Side-chain swaps in a nanobody against a bacterial mannose-6-phosphate isomerase type II C-terminal domain-containing protein

The nanobody covers a patch of loops and adjoining strands on its target, a bacterial mannose-6-phosphate isomerase type II C-terminal domain-containing protein. This surface combines nonpolar side chains, exposed backbone and several arginines. All structures, gains, losses and neutral results described here are computed, not measured.

Target sequence: MVPRGPAEDVRLATARLASENRDEHIFHRKVHRSWGSYQEVDAGDRFKVKRFVVRLAGRLSPQAHEHRAEHRIVVRGTARVTRGYETFLLGENQSTYIPPRVPHRLENSGVGSLHLVEVQSGDYLGKDDIVRYDDLYGRA

Starting nanobody sequence: QVQLQESGGGLVQAGGSLRLSCAASGNLSDFDSMGWYRQAPGKEREFVAGIVDTFTEYADSVKGRFTISRDNAKNTVYLQMNSLKPEDTAVYYCAAKHGLSYPVYWGQGTQVTVSS

Numbering runs sequentially along each chain and follows no antibody scheme. At the start, binder Y37, F47 and A95 surround target V111, while binder V52 and F55 rest against target T78 and L89. Binder D32 and D60 form salt bridges with target R80 and R76, respectively. Each design makes one swap in the binder and is compared with the baseline, the best design so far.

Design 1. D32S, in CDR1, gives a large predicted loss. The aspartate pairs with target R80, whereas the serine variant cannot be placed reliably on the target. Serine is short and uncharged, so removal of the salt bridge is a likely cause. The starting design remains the baseline.

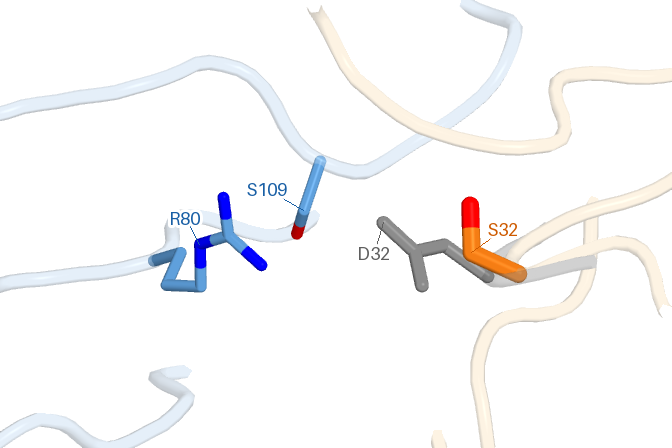
D32S beside target R80 and S109, with the old side chain in gray, the new one in orange and target residues in blue. The close-ups each come from a single predicted structure, whose polar contacts are dashed; the text counts only contacts that most of the models share.

Design 2. E57D, in CDR2, brings a predicted gain and is carried forward. Glutamate lies against target R76 and G77, while the shorter aspartate keeps the charge and touches only G77. These contacts do not explain the improvement.

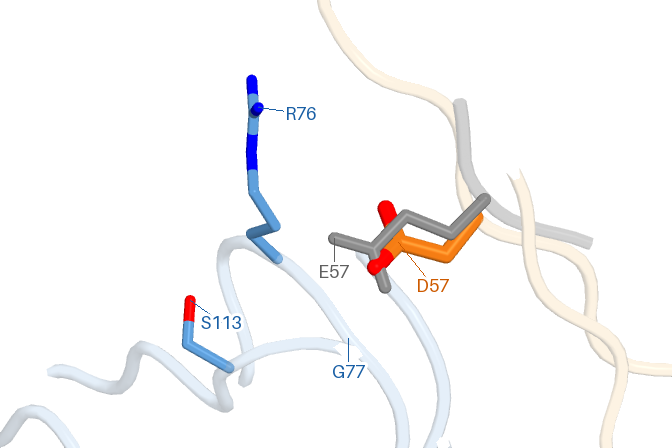
E57D with target R76, G77 and S113.

Design 3. D32E yields a predicted gain and joins E57D in the baseline. Both acids form a salt bridge from CDR1 to target R80. Glutamate's extra methylene may let the carboxylate meet the arginine in a more comfortable geometry.

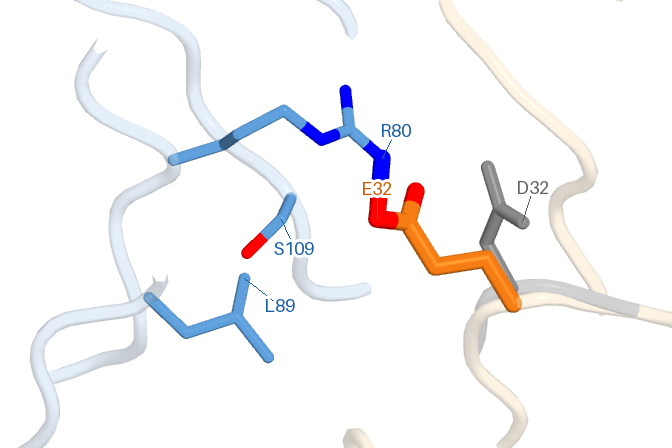
D32E with target R80, L89 and S109.

Design 4. Y102R, in CDR3, leaves the prediction essentially unchanged. Neither side chain makes lasting contact with the target, which probably explains why trading an aromatic ring for a positive charge matters little. The baseline keeps tyrosine.

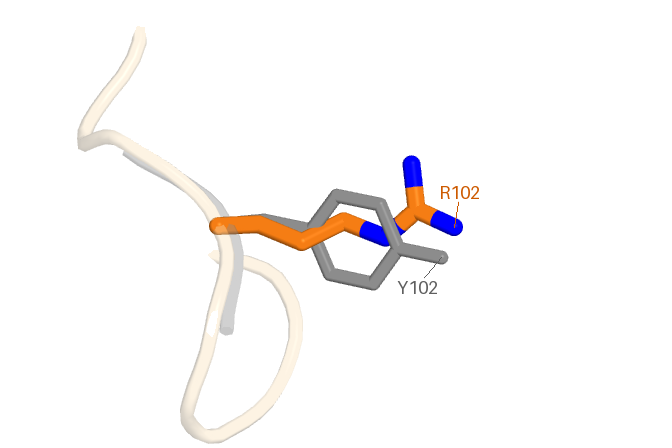
Y102R, with no target residue near enough to be drawn.

Design 5. G50V, in CDR2, causes a large predicted loss and is discarded. Glycine only grazes target V111, and with valine no dependable binding arrangement emerges. The site may lack room for a branched side chain.

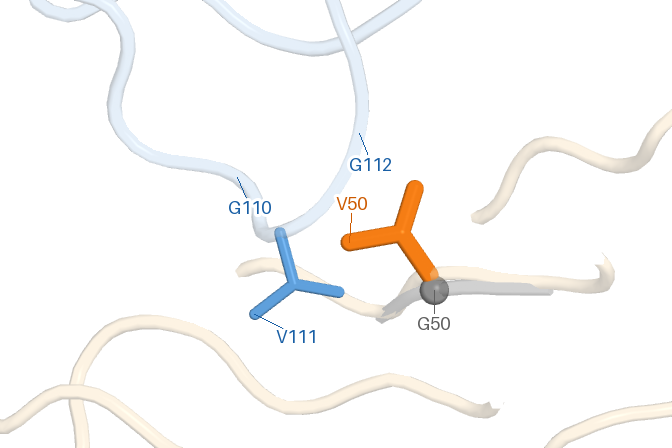
G50V laid onto the baseline pose, with target G110, V111 and G112.

Design 6. With G50F, the predicted loss is again large. The light contact with target V111 gives way to an uncertain complex, and glycine stays. Both nonpolar replacements add bulk, suggesting that this position needs glycine's small size or its backbone freedom.

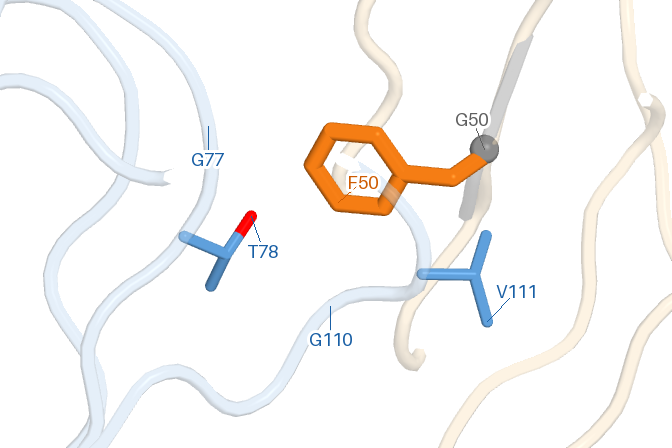
G50F laid onto the baseline pose, with target G77, T78, G110 and V111.

Design 7. G35Q, in CDR1, produces a large predicted loss and is dropped. This glycine also brushes target V111, and the variant has no well-defined placement. Glutamine plausibly pushes a long polar group into space needed by the target's valine.

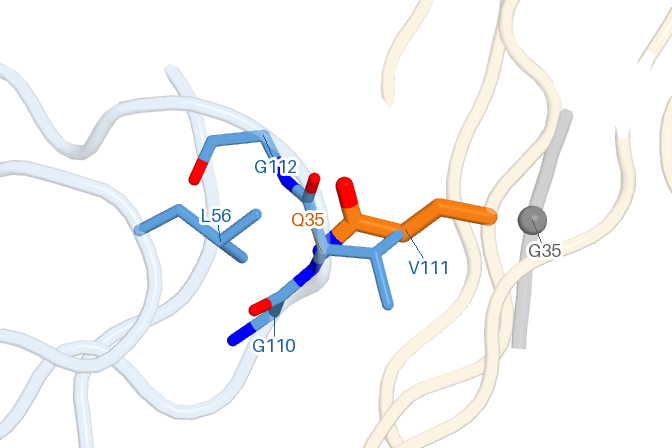
G35Q laid onto the baseline pose, with target L56, G110, V111 and G112.

Design 8. V52T, in CDR2, leads to a large predicted loss. Valine nestles against target T78, L89 and S109, but the threonine variant cannot be positioned with confidence. The two residues have nearly the same shape, so exchanging a methyl for a hydroxyl probably spoils a nonpolar contact. Valine is retained.

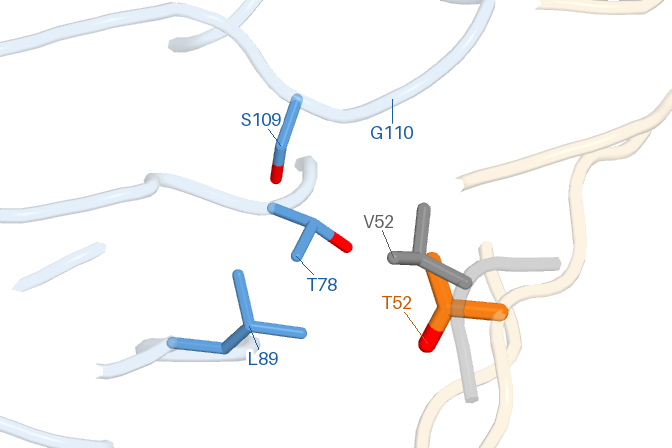
V52T with target T78, L89, S109 and G110.

Design 9. V52S also results in a large predicted loss and is set aside. Serine touches target T78 but gives up L89 and S109. Binder F55 loses target T78 and L89, and binder K97 loses its hydrogen bond to the target N108 backbone, although binder D57 picks up target R76. The valine therefore appears to help seat other parts of the interface.

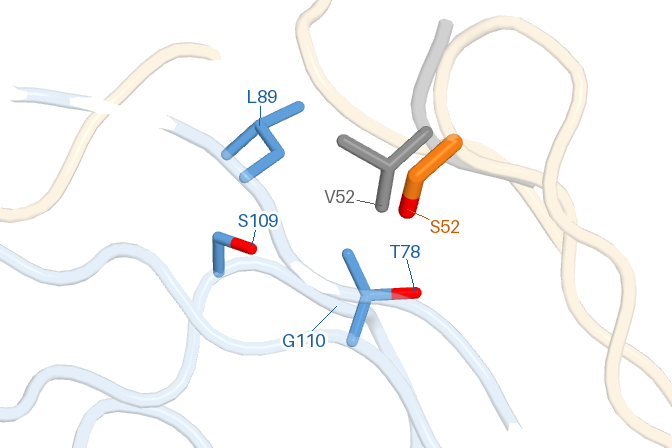
V52S with target T78, L89, S109 and G110.

Design 10. K97Y, in CDR3, is predicted to be neutral. Both residues lean on target A57. Tyrosine replaces lysine's hydrogen bond to the target N108 backbone with one to target E107, and binder E32 gains contact with target S109. The exchanges seem to balance, and lysine stays.

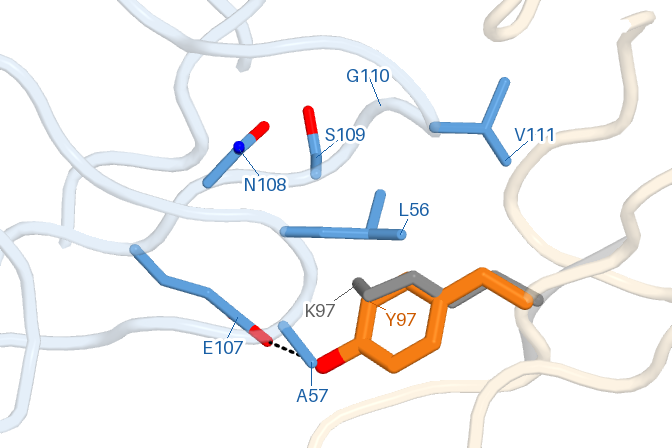
K97Y with target L56, A57 and E107 through V111.

Design 11. G35T incurs a large predicted loss, so the baseline stands. Glycine sits just within reach of target V111, while threonine leaves the complex poorly defined. Together with the glutamine result, this suggests that even a modest side chain crowds the site.

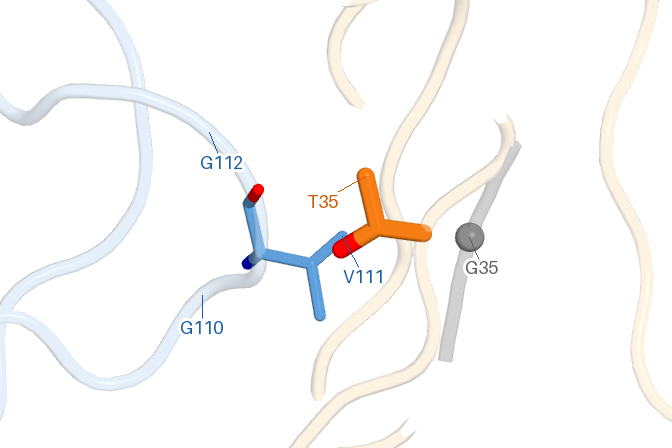
G35T laid onto the baseline pose, with target G110, V111 and G112.

Design 12. For V52Y, a large loss is predicted. No reliable arrangement replaces valine's fit against target T78, L89 and S109, and the swap is dropped. Tyrosine is probably too big. Taken with threonine and serine, it points to a need for a side chain that is both compact and nonpolar.

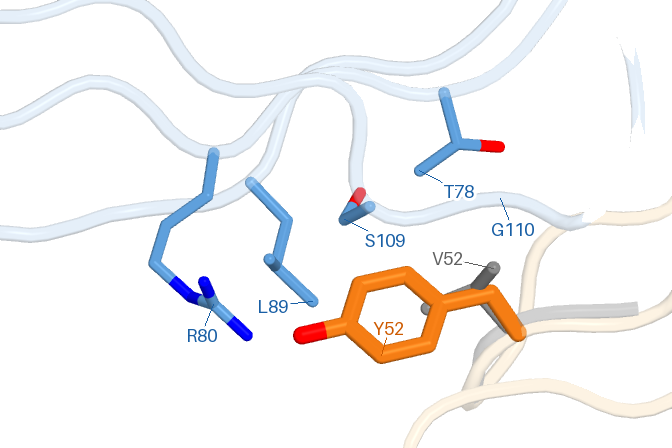
V52Y with target T78, R80, L89, S109 and G110.

Design 13. F55L, in CDR2, makes no appreciable predicted difference. Leucine preserves the contacts with target T78, L89 and G91 but not Q94. Meanwhile, binder D57 gains a hydrogen bond to the target G77 backbone, and binder L100 reaches target A57. Nonpolar coverage seems to matter more here than aromaticity. The baseline keeps phenylalanine.

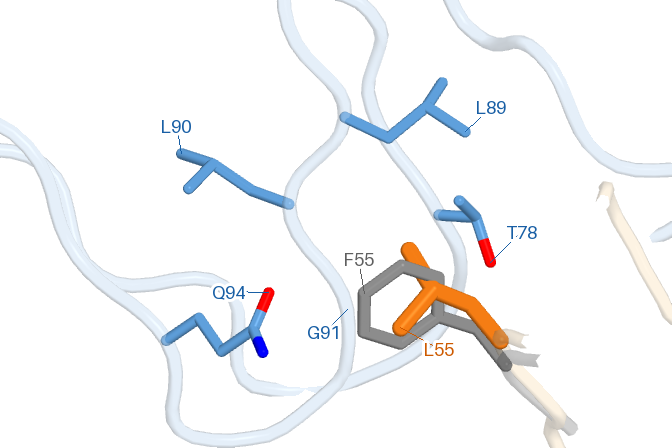
F55L with target T78, L89, L90, G91 and Q94.

Design 14. L100N, in CDR3, delivers a predicted gain and enters the baseline. Leucine lies against the charged target residues R59 and E107. Asparagine instead rests on target A57 and hydrogen-bonds to target R80 and the backbone of A57, G58 and N108. Binder E32 and K97 also gain contact with target S109, including a hydrogen bond from the lysine to its backbone. An amide can both donate and accept hydrogen bonds, which likely suits this polar site better than a hydrocarbon does.

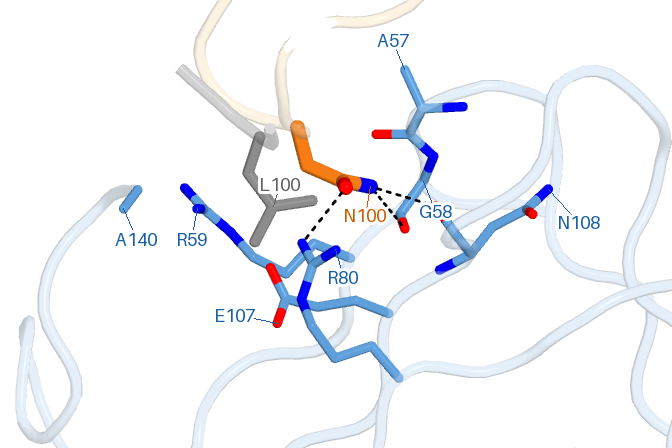
L100N with target A57, G58, R59, R80, E107, N108 and A140.

Design 15. K97L leaves the prediction about level and is not adopted. Leucine still touches target A57 and S109. It removes a positive charge near target R80 but forfeits hydrogen bonds to the target backbone at N108 and S109. Binder D57 and N100 also lose their packing against target G77 and A57, respectively. Relief of charge repulsion may offset these losses.

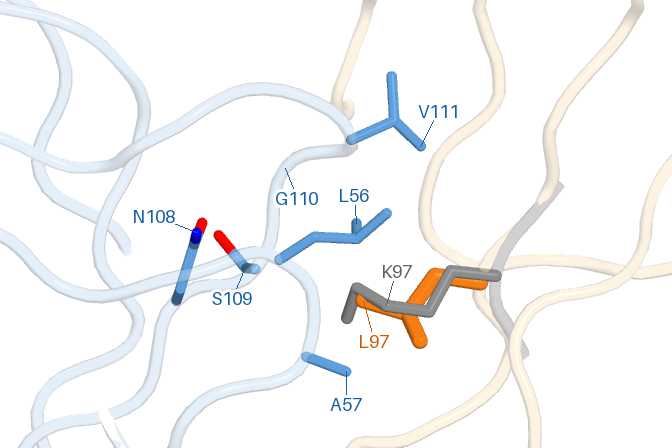
K97L with target L56, A57 and N108 through V111.

Design 16. D53E, in CDR2, has a neutral predicted effect. Aspartate skims target L89, whereas the longer glutamate settles against it, and binder S101 gains a hydrogen bond to the target A140 backbone. The contacts do not show why these additions bring no benefit. Aspartate is kept.

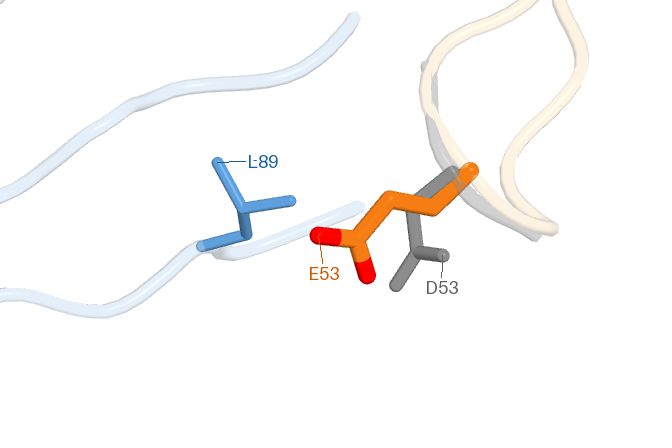
D53E with target L89.

The best design overall is design 14, which carries D32E, E57D and L100N. It shows a large predicted gain over the starting nanobody, and its interface is modelled with confidence.

Final nanobody sequence: QVQLQESGGGLVQAGGSLRLSCAASGNLSDFESMGWYRQAPGKEREFVAGIVDTFTDYADSVKGRFTISRDNAKNTVYLQMNSLKPEDTAVYYCAAKHGNSYPVYWGQGTQVTVSS

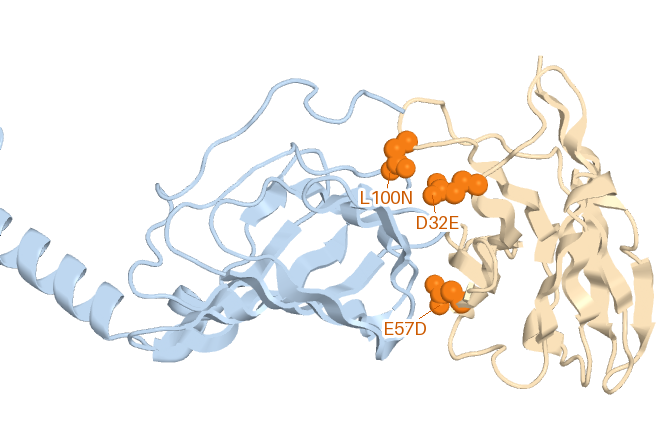
The whole final complex, with the target in pale blue, the binder in pale orange and side chains that differ from the start as orange spheres.

The predictions favor a binder that fits closely around target V111. Binder Y37, F47 and A95 enclose this residue, while binder S33 and Y37 hydrogen-bond to the backbone of its loop. Binder V104 and W106 cover target L56, and binder D60 pairs with target R76. These roles rest on the modelled contacts alone, since none of those binder positions is varied.

Among the binder positions tested, the predictions favor glycine at 35 and 50 beside target V111, and a compact, nonpolar valine at 52 against target T78 and L89. They prefer an acid at 32 for target R80, with glutamate ahead of aspartate, and the shorter aspartate at 57. At 100 they favor asparagine, whose amide can engage exposed target backbone. Binder position 55 accepts either phenylalanine or leucine, and 53, 97 and 102 tolerate the replacements tried. The changes to avoid are adding bulk at 35 or 50, placing a polar or oversized residue at 52, and removing the negative charge at 32.